# Reading an antibody interface with nucleoside diphosphate kinase

Target, nucleoside diphosphate kinase: MSFETTLVLIKPDAIQRNLSGKIINRIENTGLKIVGLKMIKIDKKLAKKHYQEHQEKPFFENLVDFISSSPVLAIAISGPNSIQKIRTLMGQTNPLDSPPGTIRGDYGIDLERNLIHGSANDSDALRELELFFDKKEIQNFKKSIDEWTGWTTEA

Starting antibody Fv: VH: EVQLVESGPALVKPTQTLTLTCSFSGFSLDTDYIALSWIRQPPGKALEWLALILYYKKKDYITYSSSLKTRLTISKDTSKSQVVLTMTNMDPVDTATYYCARRYEGKTEGEDGLDLWGRGTLVTVSS VL: QPVLTQPPSASGTPGQRVTISCSGSSSNIGNGAVSWYQQVPGTAPKLLIYGNSNRPSGVPDRFSGSKSATSASLAISGLQSEDEADYYCAAGDTKSGYYDVFGGGTKLTVL

Predicted complex (target, then binder):
């Protein structure tokens, strides 16, 4: 595969603040390809799997409650270096430390209300995509602009 | 100018109680997800984590190394900008440089790590 | 108690690339982020890599980190004499509840 796929969640605070359209626009402006998109309500079981690395930490239940508190948008995004490109676009975890021009720097409130999740690395992206998407929900298709955005003919 | 400074006795006798103070400046430990850890390093040997105190929603959460938990006590005095580690029943094998270090707990983002360390203080337990 | 396994030593000549491995388990490296620390002899450790592959401000880009399954790797390209130090990996462990489990350390010698 000549490209990678990452998971993005537009989190409850972004949904409740009507920021989902702005965030999707920012993602598309990178030239990356959205290959899956759905609104879901994350139940407690799925939330606990998503945050399993924190299961022994005192803030674990609050993370689970927050991500479960509203429907979210789950997005699968493909393209060259998509994992790093999305993380750069997001900004730093704390919006107060995030530069202008990042999603969190422009719109984020604080550590808990930072709008968006993006997979941290290759192994996390694989795990998280399996948690949130079935294979049939991921599309494989060409766009007219692929040659302009660094997509080559897929081998 | 963010810093941590360890202080305490350079020499302790076997069976005595060690008390170490970590003085911090330039940040607050009353910030959600901020933790302070104690780590030691015997001369010529590896780093060994001892204890952590984490602030979350107006409460402190404490975790100790399981092998040492009966000997360790950690406490925080925010008004003095200090964290104190007490270790009972010292033994010559406890001779080490003791560090305090700040941990930022990046809840979902892989930003975890000990991003600020003190210079360390050597504690020698005489035989 | 979980322990992360590192080679006790590594060496290289100036300009070479050196890698240092860190082996763990599904409850630590396989489940969470890896950090790396550089310790120049006589000084405190310094955070070198966090979140598997991220560099703090001030860390040269010749240092890079990666993770695959239950193993992590630190790579140092363009090796310089000041890189001679001890290197430690660390990760949290969900089985024990520890926030930081360290590796045994790797002494890097620049020849």
């Amino acid at each position: 595969m000549s490209f990678e796929t990452t998971l993005v969640l537009i989190k409850p605070d972004a949904i409740q603040r009507n920021l989902s359209g702005k965030i999707i626009n920012r993602i598309e402006n990178t030239g990356l390809k959205i290959v899956g998109l759905k609104m879901i309500k994350i139940d407690k079981k799925l939330a606990k799997k998503h945050y399993q690395e924190h299961q022994e930490k005192p803030f674990f239940e609050n993370l689970v409650d927050f991500i479960s508190s509203s429907p979210v948008l789950a997005i699968a995004i493909s393209g060259p270096n998509s994992i790093q490109k999305i993380r750069t676009l997001m900004g730093q975890t704390n919006p107060l430390d995030s530069p202008p021009g990042t999603i969190r720097g422009d719109y984020g409130i604080d550590l808990e209300r930072n709008l968006i999740h993006g997979s941290a690395n290759d192994s996390d992206a694989l795990r998280e995509l399996e948690l949130f998407f079935d294979k049939k929900e991921i599309q494989n298709f060409k766009k007219s602009i692929d040659e302009w955005t660094g997509w080559t003919t897929e081998a | 100018e963010v810093q941590l400074v360890e202080s305490g006795p350079a020499l302790v006798k076997p069976t005595q109680t060690l008390t170490l103070t970590c003085s911090f400046s330039g940040f607050s430990l009353d910030t959600d997800y901020i933790a302070l850890s104690w780590i030691r390093q015997p001369p010529g040997k590896a780093l060994e984590w001892l204890a952590l105190i984490l602030y979350y929603k107006k409460k402190d959460y404490i975790t100790y190394s399981s092998s040492l938990k009966t000997r360790l006590t950690i406490s925080k005095d925010t008004s003095k900008s200090q964290v104190v580690l007490t270790m009972t029943n010292m033994d010559p094998v406890d001779t080490a440089t003791y560090y305090c270090a700040r941990r930022y707990e990046g809840k979902t983002e892989g930003e975890d790590g000990l991003d600020l360390w003190g210079r360390g203080t050597l504690v020698t337990v005489s035989s | 108690q979980p322990v992360l396994t590192q080679p006790p030593s590594a060496s290289g000549t100036p300009g070479q690339r050196v890698t240092i491995s860190c082996s763990g388990s599904s409850s630590n490296i396989g489940n969470g982020a890896v950090s790396w620390y550089q310790q120049v002899p006589g000084t405190a450790p310094k955070l070198l890599i966090y979140g598997n592959s991220n560099r703090p401000s001030g860390v040269p880009d010749r240092f890079s980190g990666s993770k695959s399954a239950t193993s992590a790797s630190l790579a140092i390209s363009g090796l310089q004499s000041e890189d001679e130090a001890d290197y430690y990996c660390a990760a949290g462990d969900t089985k024990s509840g520890y926030y930081d489990v360290f590796g045994g350390g790797t002494k890097l010698t620049v020849l």

The site combines a helical patch around Phe59, Asn62 and Leu63, loops carrying Gln52 to Pro58 and Leu111 to Glu112, and a basic region where Arg87 and Arg104 lie near Thr93. Antibody residues are marked VH or VL and numbered sequentially along each chain; unmarked residues belong to the target.

Every structure and binding outcome here is computed, and nothing has been measured. Each mutant is built from the incumbent, the best design so far, and compared with it.

## 1. VH G106L

Does the VH G106L mutant lose predicted affinity for the target?

Result: No, predicted affinity is preserved. VH Gly106, in CDR-H3, only grazes His54, whereas leucine packs against Thr93. The added contact brings no clear benefit, so the starting design remains the incumbent.

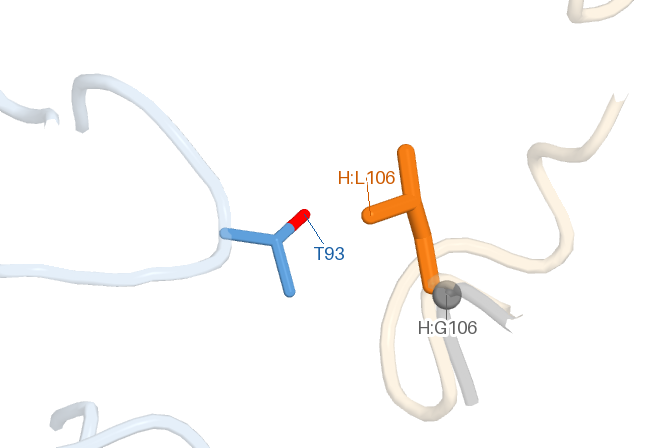
VH G106L beside Thr93, with the old side chain in gray, the new one in orange and target residues in blue. Each close-up shows one of several predicted models, with close polar atoms joined by dashes; the text counts only contacts that most of the models share.

## 2. VH E109D, VL N31I and VL N52S

Might this triple mutant be expected to bind the target more poorly?

Result: No; it should bind better. In CDR-H3, VH Glu109 forms salt bridges with Arg87 and Arg104. The shorter aspartate keeps the Arg104 bridge, hydrogen-bonds to Thr93 and meets Arg87 through its backbone, so an acid still faces this basic region.

In CDR-L1, VL Ile31 gives up the asparagine's hydrogen bond to Gln52 but still packs on Gln52 and Glu53. VL residue 52 just brushes Asn121 in either form. The credit cannot be divided, and all three substitutions carry forward.

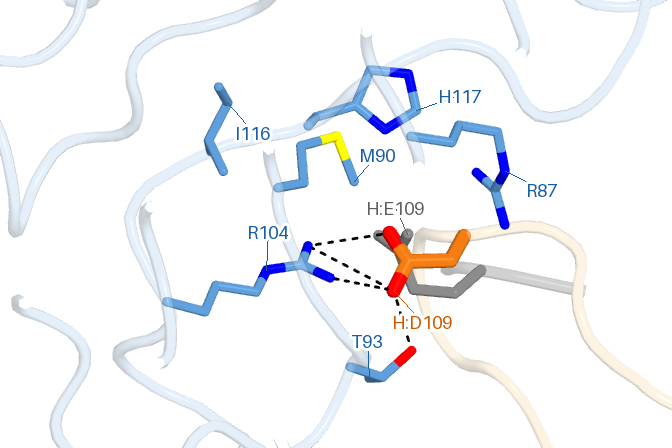
VH E109D among Arg87, Thr93, Arg104 and neighboring target residues.

## 3. VH K107P and VL Y99W

True or false: compared with the incumbent, VH K107P with VL Y99W changes predicted binding very little.

Result: False; predicted binding improves. VH Lys107, in CDR-H3, sits near the like charge of Lys11. Proline removes that charge, keeps the backbone hydrogen bond to His54 and packs against His54, Phe59 and Leu63. Next door, VH Thr108 gains a hydrogen bond to Asn114.

In CDR-L3, the larger ring of VL Trp99 covers Pro58 as well as Lys57. Less repulsion and more nonpolar packing plausibly explain the gain, though neither substitution is tested alone. Both join the incumbent.

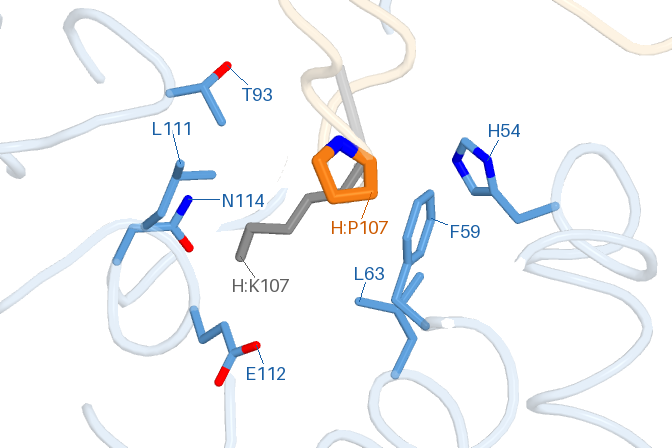
VH K107P with His54, Phe59, Leu63 and nearby target residues.

## 4. VL S53N

Is affinity predicted to fall in the VL S53N mutant?

Result: No, it is predicted to hold steady. VL Ser53, in CDR-L2, makes only glancing contact with Ala120 and Asn121, while asparagine hydrogen-bonds to the Ala120 backbone. Exposed polar contacts often do little more than replace bonds to water, which may apply here. The incumbent stays.

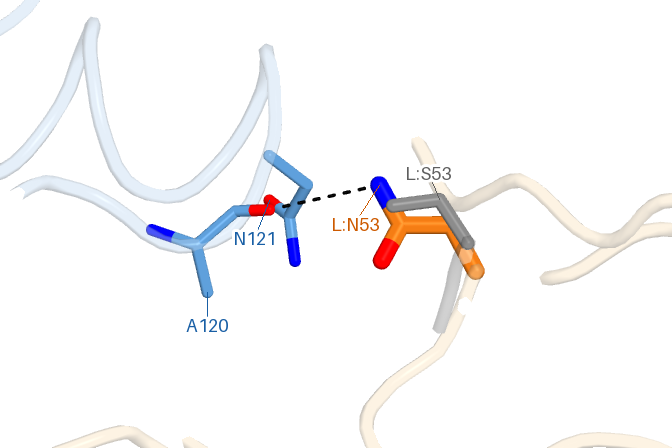
VL S53N beside Ala120 and Asn121.

## 5. VL Y50H

Would the VL Y50H mutant be expected to bind more poorly?

Result: No; binding should be similar. Neither tyrosine nor histidine at this framework position touches the target consistently. VH Tyr56 picks up a hydrogen bond to Glu112, as it does in the previous mutant, again without evident benefit. The substitution is not kept.

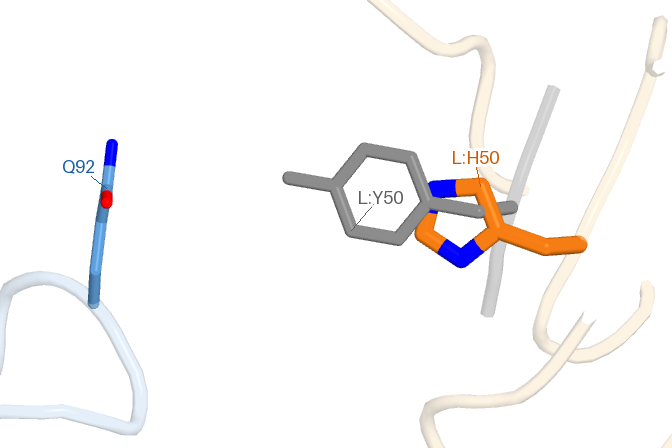
VL Y50H with the target's Gln92.

## 6. VH D109Y and VL I31P

True or false: VH D109Y with VL I31P leaves predicted binding nearly unchanged.

Result: False; predicted binding deteriorates sharply. Tyrosine at VH 109 forfeits the aspartate's Arg104 salt bridge and its hydrogen bonds to Thr93 and Arg87, and hardly touches its surroundings. VH Pro107 also loses its contacts with His54 and Phe59. VL Pro31 retains Gln52 but lets go of Glu53.

A bulky neutral ring probably suits the basic region poorly, although the proline may share the blame. The incumbent stands.

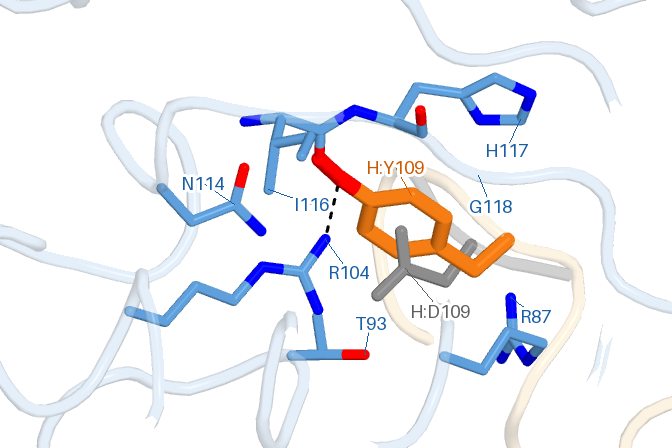
VH D109Y among Arg87, Thr93, Arg104 and His117.

## 7. VL T94H

Does the VL T94H mutant lose affinity in the predictions?

Result: No, it gains predicted affinity. VL Thr94, in CDR-L3, rests against Glu53. Histidine instead packs on Glu56 and hydrogen-bonds to it, and an imidazole is a natural partner for a carboxylate.

This lone substitution earns the credit, even though VH Lys57 loses a salt bridge to Glu112 and CDR-H3 loses backbone hydrogen bonds to His117 and Arg87. The mutant becomes the incumbent.

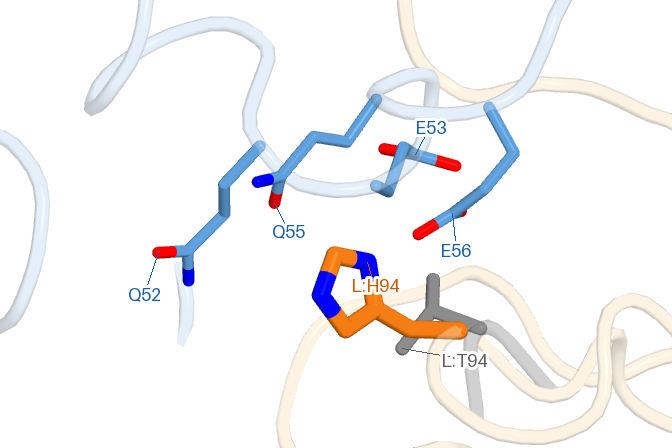
VL T94H beside Gln52, Glu53, Gln55 and Glu56.

## 8. VH L54Y, VH E111Y and VL I31S

Might these three substitutions be expected to weaken binding?

Result: Yes, much poorer binding is expected. In CDR-H2, VH Tyr54 packs on Pro58 and Phe59 as leucine does. In CDR-H3, however, replacing VH Glu111 removes a salt bridge to Arg87 and a hydrogen bond to Thr93, and the tyrosine finds no steady partner. VL Ser31 barely reaches Gln52, and VL His94 loses its Glu56 hydrogen bond.

The missing acid is a likely cause, but it is not isolated. None of the three is kept.

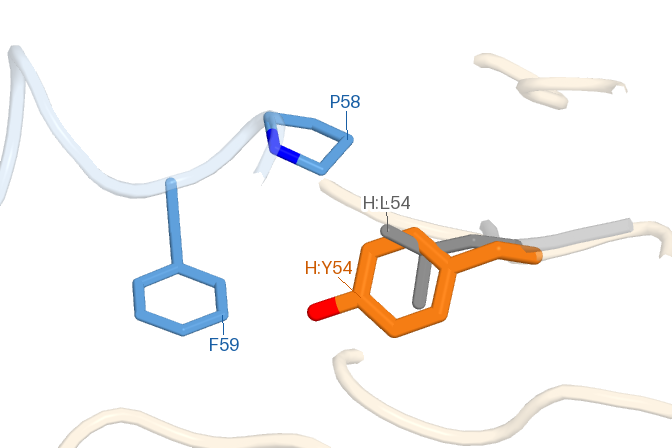
VH L54Y against Pro58 and Phe59.

## 9. VH Y33W, VH Y61F and VH G110L

True or false: this triple mutant is predicted to bind much as the incumbent does.

Result: False; predicted binding is far weaker. VH Tyr33, in CDR-H1, packs on Phe59, Leu111 and Glu112 and hydrogen-bonds to Glu112. Tryptophan keeps Phe59 and Leu111 and reaches Leu63, but loses Glu112.

VH Phe61 preserves the tyrosine's Pro58 contact, and VH Leu110 adds packing on Thr93. Meanwhile, VH Pro107 loses its His54 hydrogen bond and Phe59 contact, and VH Thr108 its bond to Asn114. Added bulk may be displacing CDR-H3. The incumbent stays.

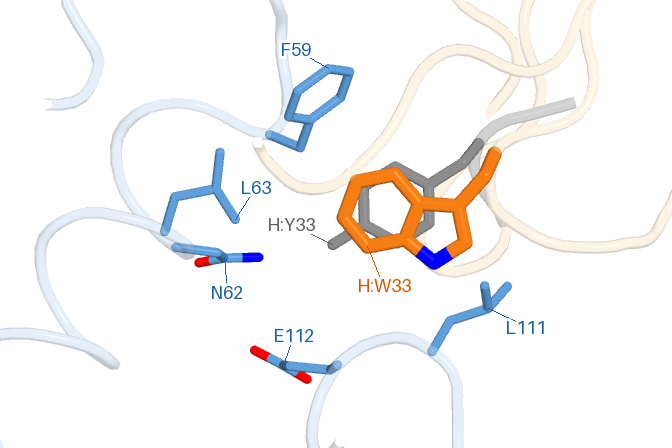
VH Y33W with Phe59, Leu63, Leu111 and Glu112.

## 10. VH Y33T and VH L54N

Does this double mutant lose predicted affinity?

Result: Yes, a great deal of predicted affinity is lost. VH Thr33 keeps only the Leu111 contact, and VH Asn54 skims Pro58 where leucine packs on both Pro58 and Phe59. VH Pro107 loses Leu63, and VH Thr108 again loses Asn114.

Both substitutions withdraw nonpolar surface from Phe59, which probably explains the drop. Neither carries forward.

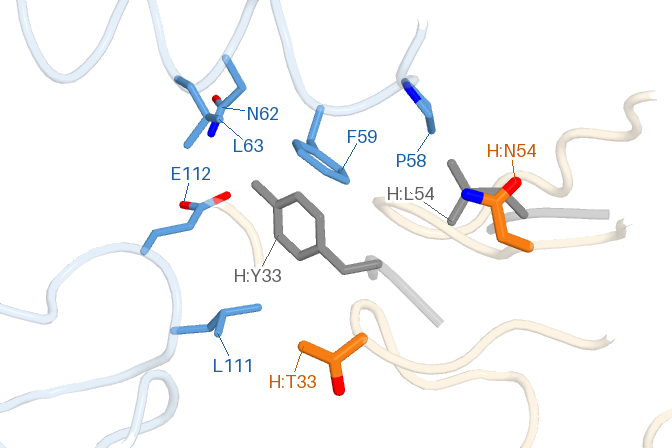
VH Y33T and VH L54N around Pro58, Phe59, Leu111 and Glu112.

## 11. VH T108P, VH G110S and VL H94S

Should we expect this triple mutant to bind more poorly?

Result: Yes, poorer binding is expected. VH Pro108 packs on Leu111 but cannot make the threonine's hydrogen bond to Asn114. VL Ser94 leaves Glu56 for Glu53 and Gln55, while VH Ser110 adds a hydrogen bond to Glu53.

The new contacts apparently fail to repay the loss of the Asn114 and Glu56 bonds, and the incumbent is retained.

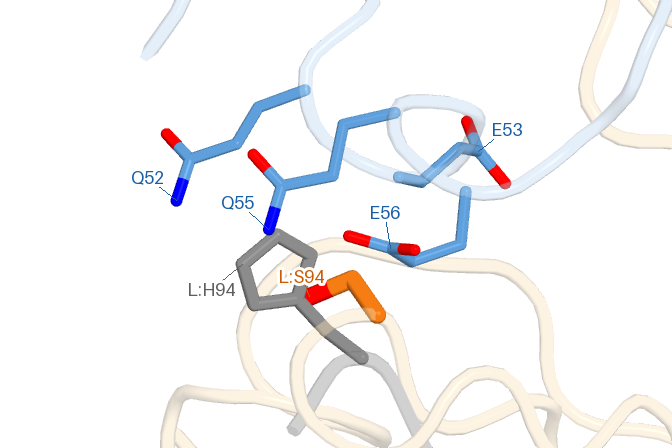
VL H94S beside Gln52, Glu53, Gln55 and Glu56.

## 12. VH Y56G, VH G110S and VL G32V

True or false: together, these substitutions have little effect on predicted binding.

Result: False; predicted binding falls steeply. VH Tyr56, in CDR-H2, covers Pro58, Phe59 and Asn62 and hydrogen-bonds to Asn62. Glycine offers none of this. VH Ser110 and VL Val32 both engage Glu53, but VL His94 loses its Glu56 hydrogen bond.

Removing the ring is the most plausible cause, though the other substitutions may contribute. The incumbent is unchanged.

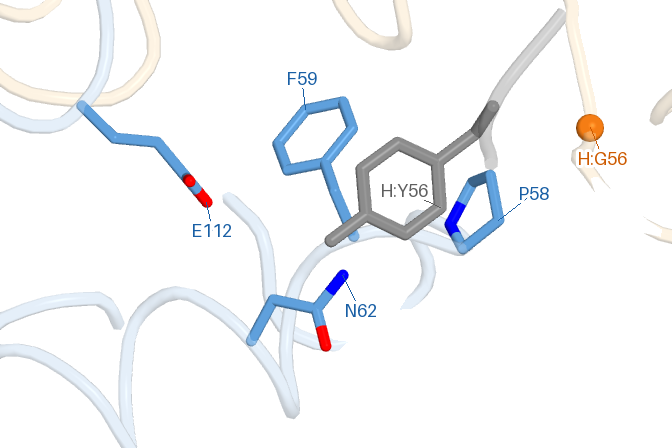
VH Y56G with Pro58, Phe59, Asn62 and Glu112.

## 13. VL G32N and VL H94N

Is this double mutant predicted to lose affinity?

Result: Yes, predicted affinity is lost. VL Asn32, in CDR-L1, packs on Glu53, which glycine scarcely touches. VL Asn94 still lies against Glu56 but lacks the histidine's hydrogen bond, and VH Tyr33 loses its hold on Glu112.

As with serine, the result is consistent with a preference for histidine at VL 94, although both tests include other changes. Neither substitution is kept.

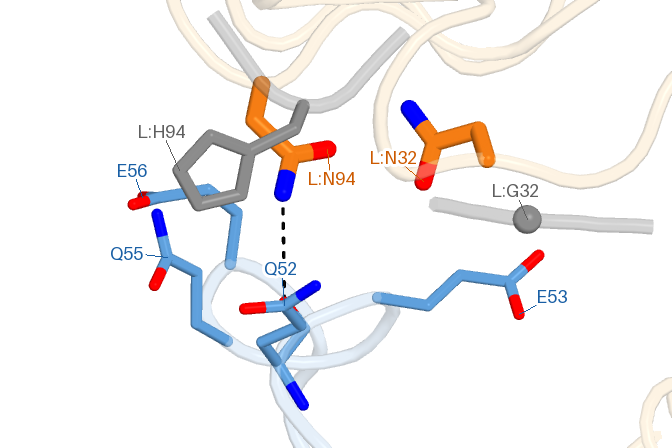
VL H94N and VL G32N with Gln52, Glu53, Gln55 and Glu56.

## 14. VH Y33K

Might the VH Y33K mutant be expected to bind the target less well?

Result: Yes, far poorer binding is expected. Lysine still packs on Phe59, Leu111 and Glu112, and even forms a salt bridge with Glu112. Yet VH Pro107 loses its His54 hydrogen bond and Phe59 contact, and VH Thr108 its Asn114 bond.

Tryptophan, threonine and lysine at VH 33 all coincide with disturbed CDR-H3 contacts, suggesting that tyrosine's particular shape helps seat that loop. The incumbent keeps its tyrosine.

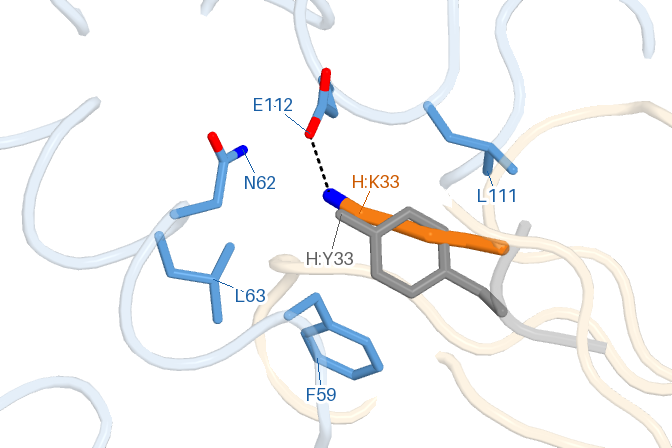
VH Y33K with Phe59, Leu111, Glu112 and neighboring target residues.

## 15. VH K57W, VH D109Y and VH E111Y

True or false: relative to the incumbent, these substitutions barely alter predicted binding.

Result: False; predicted binding deteriorates greatly. In the incumbent, VH Lys57 of CDR-H2 hydrogen-bonds to Asn62, while VH Asp109 and VH Glu111 pair with Arg104 and Arg87. The mutant cannot be placed reliably on the target, so its contacts are unknown. Losing both acids is a reasonable explanation, but the tryptophan may also matter. The incumbent stays.

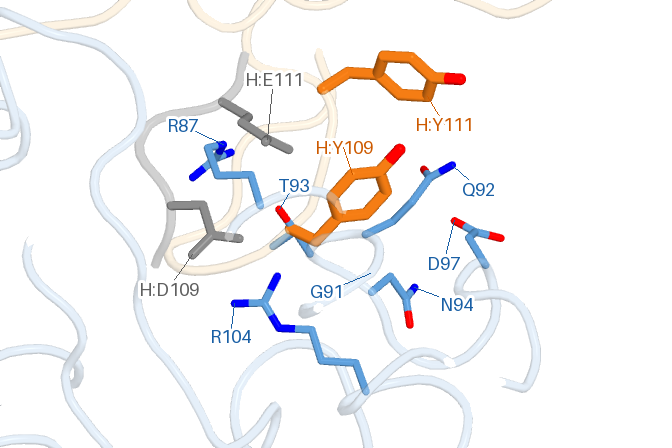
VH D109Y and VH E111Y, laid onto the earlier design's pose, near Arg87, Thr93 and Arg104.

## What the predictions favor

The best design is the mutant from trial 7, carrying VH K107P and E109D with VL N31I, N52S, T94H and Y99W. Its interface is confidently modelled, and it is predicted to bind far better than the starting design.

Final antibody Fv: VH: EVQLVESGPALVKPTQTLTLTCSFSGFSLDTDYIALSWIRQPPGKALEWLALILYYKKKDYITYSSSLKTRLTISKDTSKSQVVLTMTNMDPVDTATYYCARRYEGPTDGEDGLDLWGRGTLVTVSS VL: QPVLTQPPSASGTPGQRVTISCSGSSSNIGIGAVSWYQQVPGTAPKLLIYGSSNRPSGVPDRFSGSKSATSASLAISGLQSEDEADYYCAAGDHKSGYWDVFGGGTKLTVL

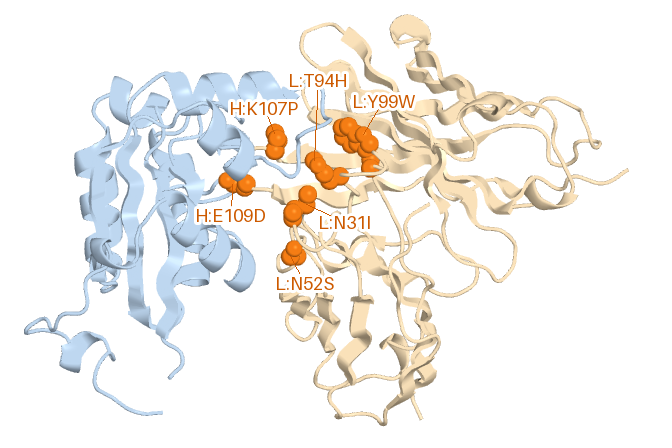
The final complex, with the target in pale blue, the antibody in pale orange and side chains that differ from the start as orange spheres.

The predictions favor close nonpolar packing around Pro58, Phe59 and Leu63, supplied by VH Tyr33, VH Leu54, VH Tyr56, VH Pro107 and VL Trp99. The two tyrosines also hydrogen-bond to Glu112 and Asn62, respectively.

They favor acids at VH 109 and VH 111 facing Arg104 and Arg87, threonine at VH 108 for Asn114, and histidine at VL 94 for Glu56. Single substitutions directly support VH Tyr33 and VL His94; the other preferences are inferred from combined changes.

They disfavor replacing those acids with aromatic rings, stripping side chains from the Phe59 patch, and probably placing a positive charge near Lys11. An extra contact, even a salt bridge, offers little predicted benefit if it unsettles the contacts already holding the interface together.